How does a small protein grip a surface that is part greasy, part charged and part bare backbone? That is the problem posed by this site on a methyltransferase small domain-containing protein, where strands and neighbouring helices set leucines and isoleucines among lysine, arginine and glutamate. Any polar group that a binder covers gives up water and needs a partner in return.

The target sequence: MMENNSNHYYSKFPDANVKIHTISESLRRHLYIFKTITGVFSYKRLDLGTKVFIENIYIPEETSNLLDLGCGYGPIGIVLSYESPQSSVYLIDINKRAVWCTRENVKLNLQERKKNIYSLSGNYFEPIKNKHLKFDGIYMNPPLRQGRKEFLKVMHDISSYLKTNGSFQFVIKKKMGAAYILKYFKDTFPDENIEIICKRSGYWVFKCFHQL

The starting design, a 94-residue minibinder: EVVFNFDYSLPIRSKEDKKRFIRALAYLVEDLTPEDLKKAYGYAAAYVKKKKESGSGKPVAVSEEEVKKEAEKVDLSKYKSKKELLEAIKKEFL

Computed backbone of the complex, before any changes:
Amino acid sequence: MMENNSNHYYSKFPDANVKIHTISESLRRHLYIFKTITGVFSYKRLDLGTKVFIENIYIPEETSNLLDLGCGYGPIGIVLSYESPQSSVYLIDINKRAVWCTRENVKLNLQERKKNIYSLSGNYFEPIKNKHLKFDGIYMNPPLRQGRKEFLKVMHDISSYLKTNGSFQFVIKKKMGAAYILKYFKDTFPDENIEIICKRSGYWVFKCFHQL
Amino acid sequence: EVVFNFDYSLPIRSKEDKKRFIRALAYLVEDLTPEDLKKAYGYAAAYVKKKKESGSGKPVAVSEEEVKKEAEKVDLSKYKSKKELLEAIKKEFL
């Protein structure tokens, strides 16, 4: 069985009803091609919120330590690695199918560039909590269909994983409570900065904890 | 089985876009059907033709109809393997 063959996936995850897709996108003016698989978030096409996010976030030009939290099949973290080629990029997702896709997509999109990329399986910060890792940037498109509780826990934990002057950027669909999240942040962290860097297509892109 | 769902209407903006497309085809070659590769060849040919006709350095996008028209010209019987067909695509596109 060849390592880059889709049959390799089936031998690891034997389920005859699983389909592997490839999709393509233009992101920050560059072509990307992603493997996706049944059961991974937005596996048939790139989520519109993720696209709005990728197009409008700040990505450091300088050597940085970056985290894509809840990365899915990896579009955010892969774009981060391409746009900030000297940075270390960590990608974390709890879904093992998603982690497999991310690792395939690193090979597909970044083969010449593929060092300093770390794809980990686990629940939010658990895979790194004892590794003394801190980030210049943490990026997230949070899953909100089942409510905001887990995202709000992430927000409370985020400062433990940010370097001095580090920032957290995230995207919230307006109809899923973007205004509530803004108010919650301001009430909970009154001494911290938060800004809306873009409102587009029904999504709000936030950047917080950074120094102005 | 792999469903190859590439959006051939996406514009090509750089040499890196071309390289990424070819690299993806190479990585996937064992999973792609000959018909998938025929369409990819049509895409490369349509792009080259349209870029020549435009005469500008601007990004070029092709239509599904243009891709289909060029793909129909591809004679699969001329190639011993999917890898040989991929090399022809690479030569056309790069």

Every structure and binding outcome here is computed, not measured. Each mutant is compared with its parent, the best design so far. Target residues are always labelled as such, and all others belong to the binder.

## Mutant 1: three polar amides

Q: Val3 pairs its backbone with target Ile20 and Thr22 and rests against target His21. Phe21 grazes target Leu31 and Ile33, while Glu30 has no lasting contact. What do V3N, F21Q and E30N do?

A: Predicted binding is sharply reduced, and the binder has no reliable placement. Losing two hydrophobic side chains may unsettle the interface or the fold, but no single substitution can be blamed.

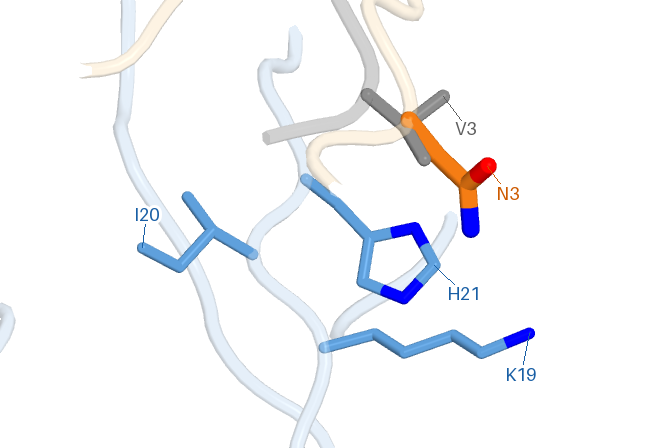
V3N near target Lys19, Ile20 and His21, with the old side chain gray, the new one orange and target residues blue. Only one of the repeated predictions is pictured each time, with dashes for its possible hydrogen bonds; a bond that most other predictions lack is treated as absent in the text.

## Mutant 2: positions 3, 10 and 17

Q: V3L changes the same backbone-pairing valine. L10T replaces a loop leucine lying against target Ser24, Glu25 and Leu31, and D17S replaces a first-helix aspartate hydrogen-bonded to the backbone of target Leu31. How does the trio fare?

A: Computed binding goes down steeply, with no convincing bound arrangement. The shorter threonine and serine may fail to reach the old partners, though their effects are not separated.

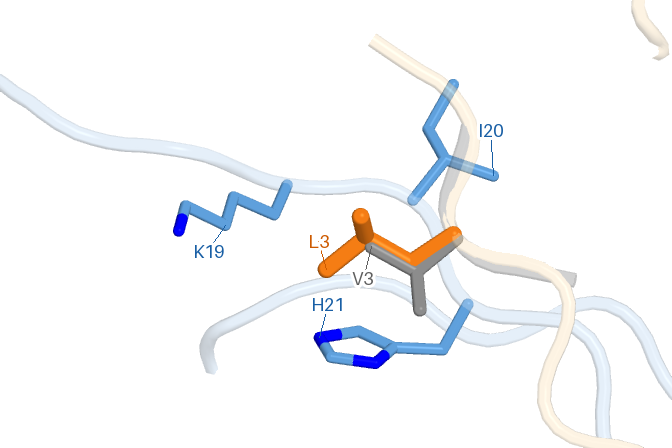
V3L beside target Lys19, Ile20 and His21.

## Mutant 3: a shorter acid

Q: Glu16, in the first helix, leans on target Tyr82. What happens when E16D trims it by one carbon?

A: The substitution is expected to enhance affinity, and this mutant becomes the parent. Asp16 hydrogen-bonds to target Tyr82, although Asn5 loses its backbone pairing with target Thr22. The shorter side chain probably positions its carboxylate better for the tyrosine hydroxyl.

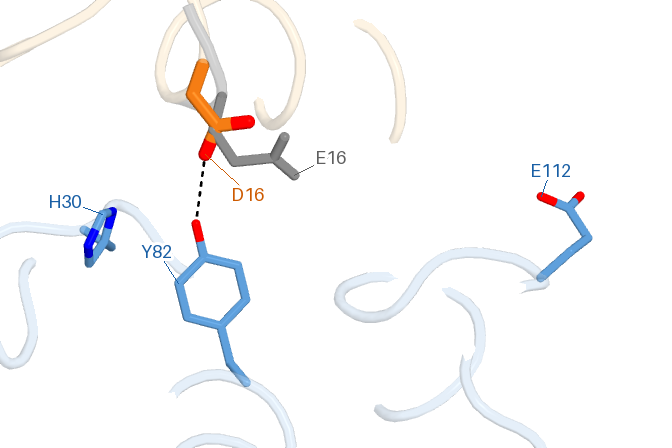
E16D with target His30, Tyr82 and Glu112.

## Mutant 4: ring to flexible chain

Q: Phe21, also in the first helix, only brushes target Leu31 and Ile33. Does F21M matter?

A: Predicted binding is reduced. Met21 retains just a glancing contact with target Ile33. Such faint contacts explain little, but the rigid ring may help support the binder's own structure.

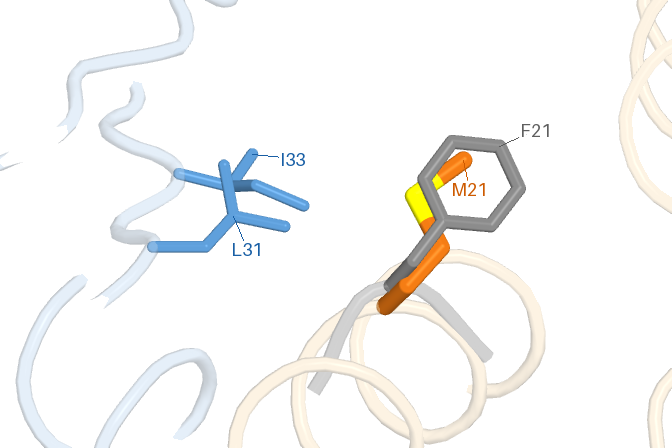
F21M next to target Leu31 and Ile33.

## Mutant 5: a charge in the loop

Q: In the current parent, Leu10 sits against target Ser24 and Glu25. What follows from L10E?

A: It is predicted to diminish binding greatly, leaving no trustworthy model of the complex. A likely reason is that glutamate replaces a nonpolar contact with a negative charge close to target Glu25.

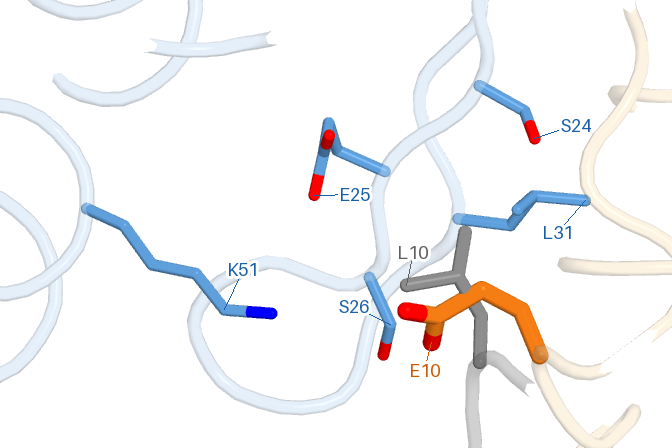
L10E among target Ser24, Glu25, Ser26, Leu31 and Lys51.

## Mutant 6: positions 3, 13 and 40

Q: Val3 touches target His21, Arg13 lies against target Arg29, and Ala40 in the second helix has no stable target contact. What comes of V3I, R13Y and A40M?

A: Computed binding goes up, and all three are carried forward. Ile3 keeps its backbone bonds and also reaches target Lys19, Tyr13 rests on target Arg29, and Met40 stays out of the interface. Elsewhere, Glu1 pairs with the backbone of target Ile20 and Asp17 meets target His30, while Arg20 leaves target Tyr32. Relief of repulsion between the arginines is plausible, but this mutant alone cannot assign credit.

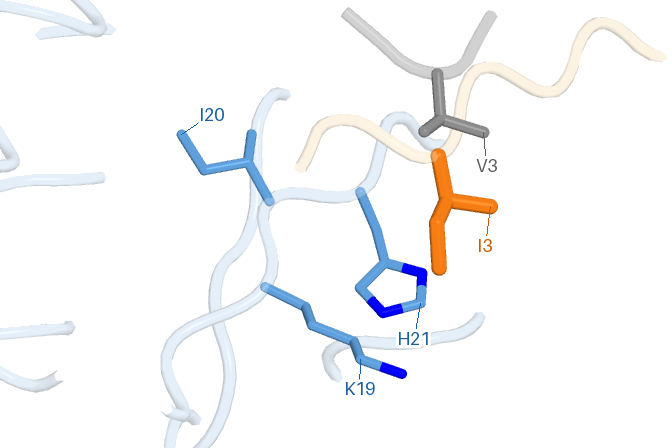
V3I alongside target Lys19, Ile20 and His21.

## Mutant 7: neighbours in the loop

Q: The backbone of Asn5 hydrogen-bonds to target Thr22, and Phe6 spans target Ser24, Leu31 and Ile33. How do N5D and F6I perform?

A: The pair is expected to reduce affinity. Asp5 pairs backbone to backbone with target Thr22, but Ile6 reaches only target Ser24. Phe21 settles onto target Ile33, while Val2 and Pro11 lose hold of target Ile20 and Ser26, respectively. Isoleucine seems too short to cover the ring's hydrophobic patch.

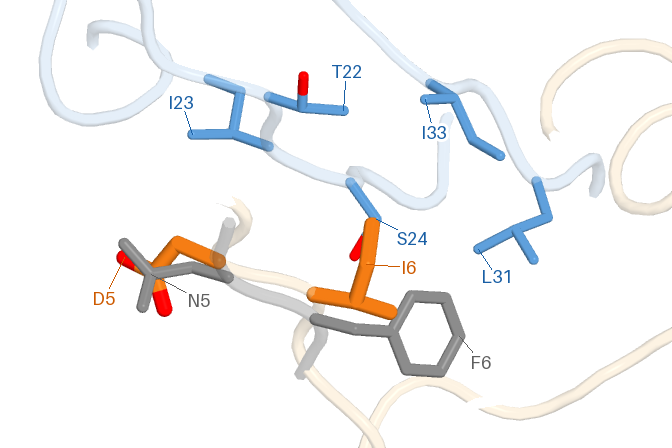
F6I and N5D with target Thr22, Ser24, Leu31 and Ile33.

## Mutant 8: charges along the first helix

Q: Asp17 and Arg20 both hydrogen-bond to the backbone of target Leu31. The aspartate also touches target His30 and the arginine target Tyr82, while Glu30 has no regular partner. What do D17R, R20K and E30S bring?

A: Predicted binding is much reduced. Arg17 keeps only the contact with target His30. Lys20 preserves the backbone bond but lies against target Tyr32 and Asn109, and Asp16 loses its bond to target Tyr82. The substitutions probably disturb a connected polar network.

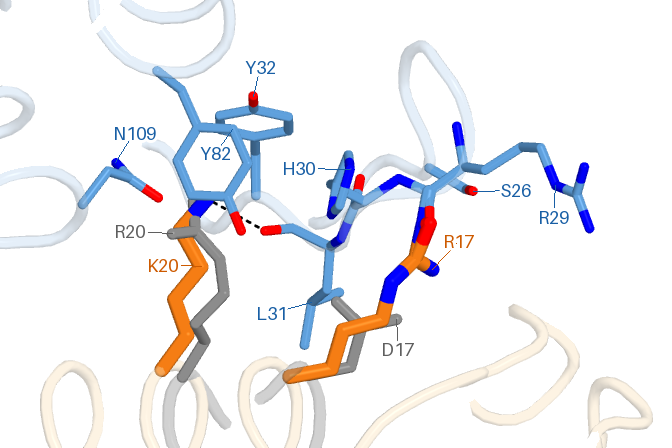
R20K and D17R amid target Arg29, His30, Leu31, Tyr32, Tyr82 and Asn109.

## Mutant 9: positions 6 and 83

Q: F6I again replaces the ring covering target Ser24, Leu31 and Ile33. What if it comes with K83E, at a fourth-helix position outside the interface?

A: Computed binding goes down. Ile6 again touches only target Ser24, and the same Val2 and Pro11 contacts disappear. Neither mutant isolates F6I, but the repeated pattern points to the missing ring.

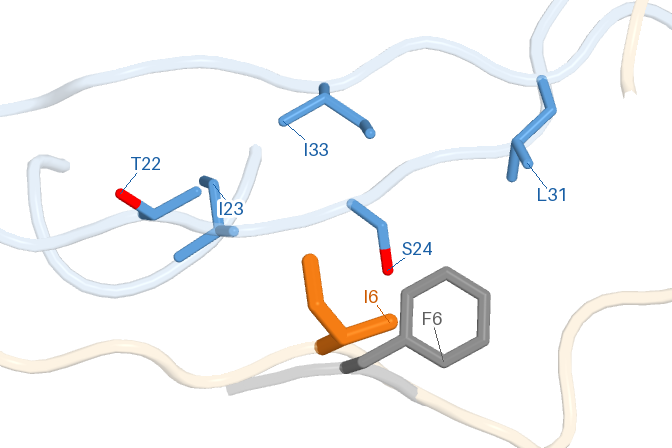
F6I facing target Ser24, Leu31 and Ile33.

## Mutant 10: near the N-terminus

Q: Ile3 touches target Lys19 and His21, while Asn5 engages target Thr22 through its own backbone. What is the effect of I3V with N5Y?

A: Predicted binding is essentially unchanged, so the parent stays. Val3 gives up target Lys19, but both positions keep their backbone hydrogen bonds. Those bonds may count for more here than these particular side chains.

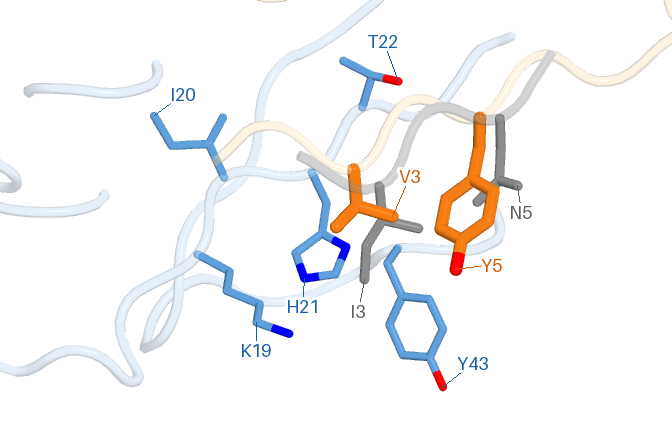
I3V and N5Y near target Lys19, Ile20, His21, Thr22 and Tyr43.

## Mutant 11: two leucines

Q: Ile3 lies against target Lys19 and His21, and in this parent Asp31 of the first helix forms a salt bridge with target Lys35. Where do I3L and D31L lead?

A: They are predicted to diminish binding substantially. Leu3 keeps its backbone pairing but misses target Lys19, and the binder's new Leu31 finds no steady partner. Contacts gained elsewhere, including Leu10 with target Leu31, do not compensate. The lost salt bridge is the likelier cause.

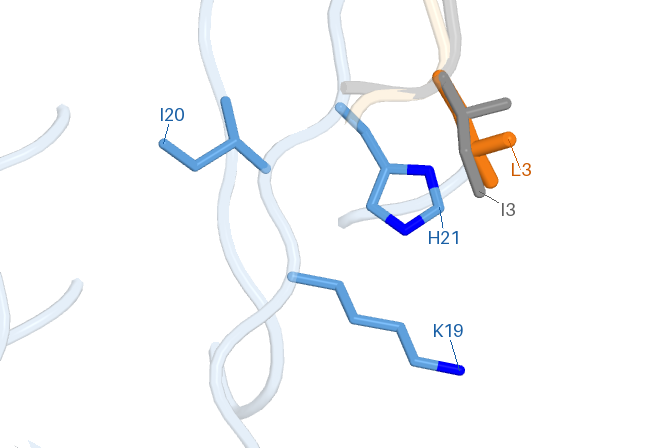
I3L against target Lys19, Ile20 and His21.

## Mutant 12: smaller residues at 3 and 31

Q: What if the same isoleucine and salt-bridging aspartate receive I3T and D31A instead?

A: Computed binding again goes far down. Thr3 holds only its backbone bonds, and Ala31 makes no lasting contact. Two different replacements now implicate the bridge to target Lys35, although both come with reduced packing at position 3.

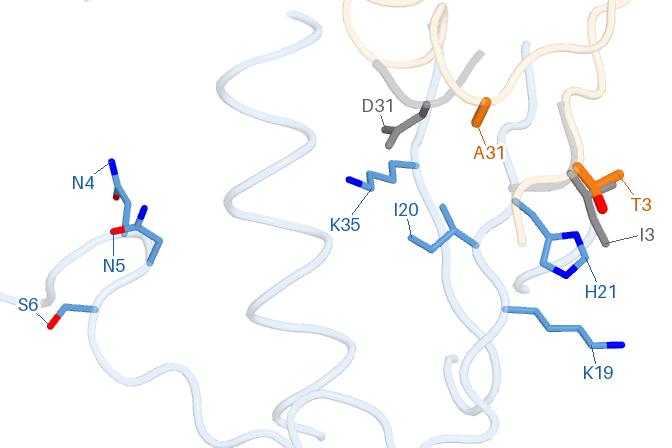
I3T and D31A with target residues including Lys19, Ile20, His21 and Lys35.

## Mutant 13: positions 17, 27 and 31

Q: Tyr27 hydrogen-bonds to target Glu104 and nestles against target Lys107 and Leu108. Asp17 bonds to the backbone of target Leu31, and Asp31 pairs with target Lys35. How do D17T, Y27W and D31L fare?

A: They are expected to reduce affinity severely, and no dependable binding geometry emerges. Removing two carboxylates and a phenolic hydroxyl probably strips this helix of several anchors at once, so tryptophan itself cannot be judged.

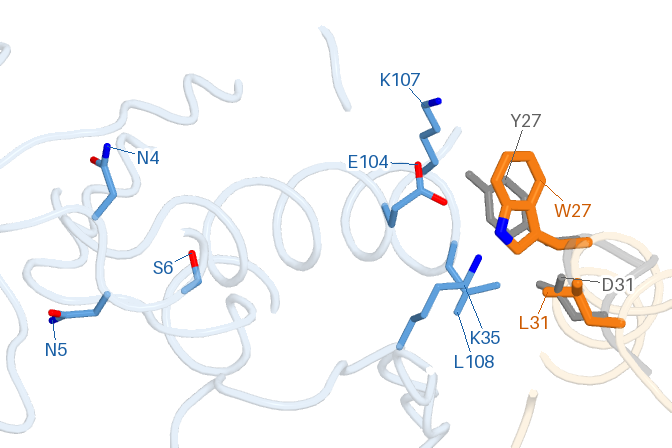
Y27W and D31L near target Lys35, Glu104, Lys107 and Leu108.

## Mutant 14: positions 29 and 39

Q: Neither Val29 in the first helix nor Lys39 in the second consistently touches the target. What do V29L and K39R do?

A: Predicted binding is improved, making this mutant the new parent. Leu29 and Arg39 also lack steady target contacts, so the interface does not explain the gain. Better support of the binder's helices is one possibility.

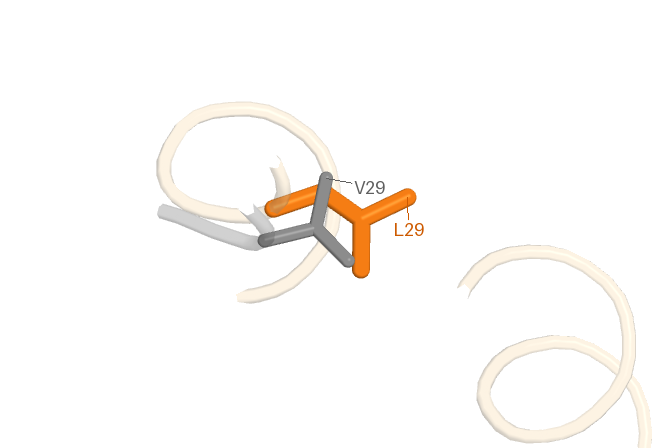
V29L, with no target residue close enough to be drawn.

## Mutant 15: valine and glutamate

Q: Ile3 contacts target Lys19 and His21, and Tyr13 lies on the positively charged target Arg29. What results from I3V with Y13E?

A: Computed binding goes down. Val3 loses target Lys19, and Glu13 forms no stable contact despite its complementary charge. Leu10 and Ile12 pick up target Ser26 and Leu31, respectively. Since I3V is tolerated in mutant 10, losing the tyrosine's packing is the more probable cause.

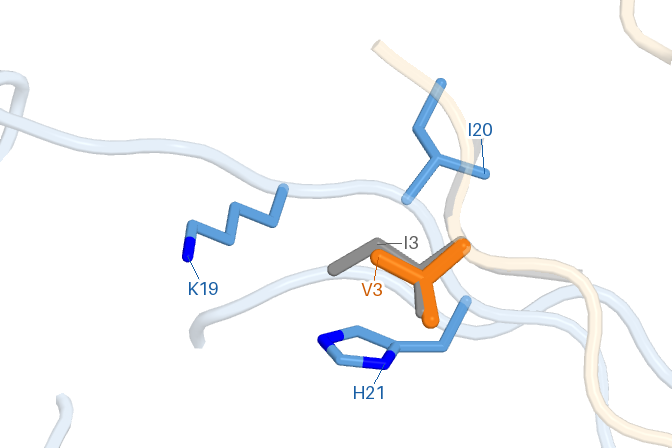
I3V beside target Lys19, Ile20 and His21.

## Mutant 16: positions 17, 21 and 24

Q: Asp17 engages target His30 and Leu31, Phe21 skims target Leu31 and Ile33, and Ala24 sits against target Ile33. What happens with D17V, F21Y and A24F?

A: Predicted binding is greatly reduced, and the binder cannot be placed with confidence. Valine cannot supply the aspartate's hydrogen bond, and phenylalanine may not fit the alanine's space, but any of the three could contribute.

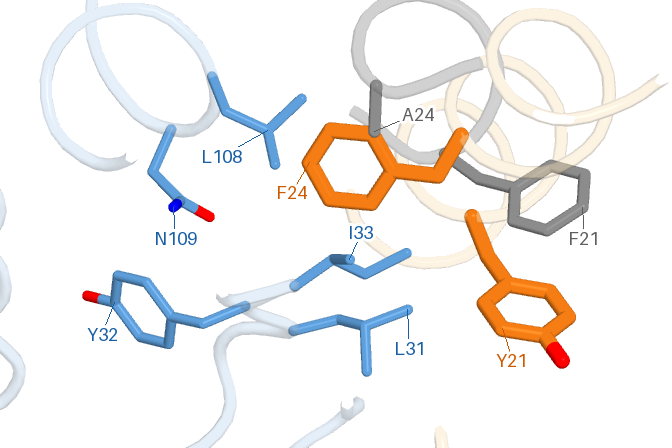
A24F and F21Y among target Leu31, Tyr32, Ile33, Leu108 and Asn109.

## Mutant 17: arginine at position 13

Q: Tyr13 rests against target Arg29. What does restoring the original residue with Y13R do on its own?

A: It is predicted to diminish binding strongly. Arg13 still touches target Arg29, but brings two positive charges together, and Arg20 regains target Tyr32. This single substitution isolates the preference for tyrosine, which probably offers packing without repulsion.

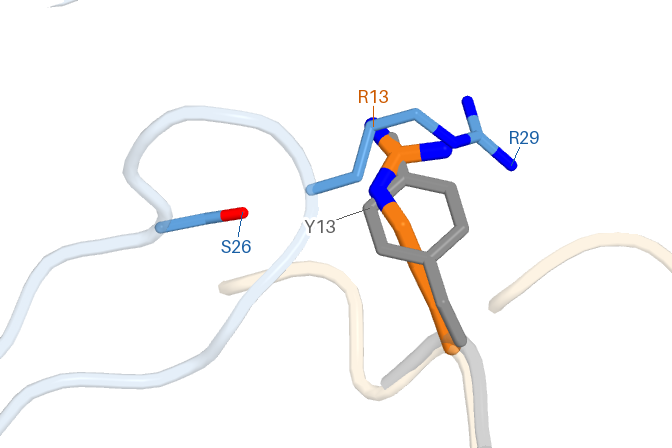
Y13R next to target Ser26 and Arg29.

## What this target wants

The best design overall is mutant 14, which carries V3I, R13Y, E16D, V29L, K39R and A40M. Its predicted binding is greatly improved over the start, and its interface is modelled with confidence.

Its sequence: EVIFNFDYSLPIYSKDDKKRFIRALAYLLEDLTPEDLKRMYGYAAAYVKKKKESGSGKPVAVSEEEVKKEAEKVDLSKYKSKKELLEAIKKEFL

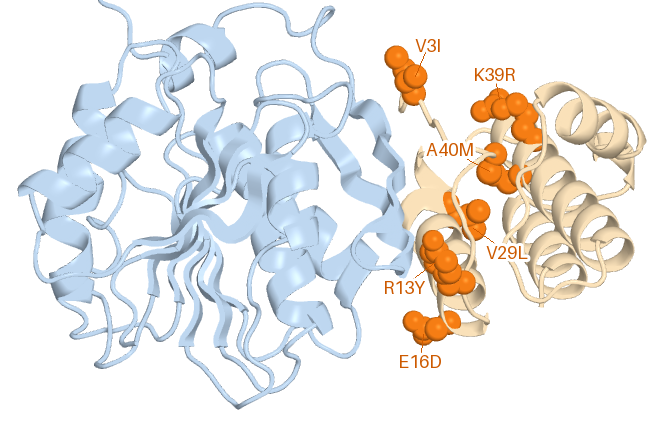
The whole final complex, with the target pale blue, the binder pale orange and side chains that differ from the start as orange spheres.

The predictions favor an N-terminal segment that hydrogen-bonds through its backbone to target Ile20, Thr22 and Ser24. Isoleucine or valine suits position 3, and position 5 appears tolerant. Further along, side chains seem to matter more: phenylalanine at 6 to cover target Leu31 and Ile33, nonpolar leucine at 10 beside target Glu25, and neutral, aromatic tyrosine at 13 against target Arg29.

On the first helix, they favor a row of polar anchors. Asp16 bonds to target Tyr82, Asp17 and Arg20 to the backbone of target Leu31, Tyr27 to target Glu104, and Asp31 to target Lys35. Of these, only position 16 is tested alone. Between them, phenylalanine is preferred to methionine at 21, small Ala24 fits against target Ile33, and Leu28 meets target Lys35 and Leu108. Leu29 and Arg39 are worth keeping together, although their role is unclear.

The predictions argue most directly against arginine at 13 and glutamate at 10, each of which replaces a neutral residue beside a target residue of like charge. With less certainty, they also discourage removing the rings at 6 and 13, giving up the aspartates at 17 and 31, or adding bulk at 24.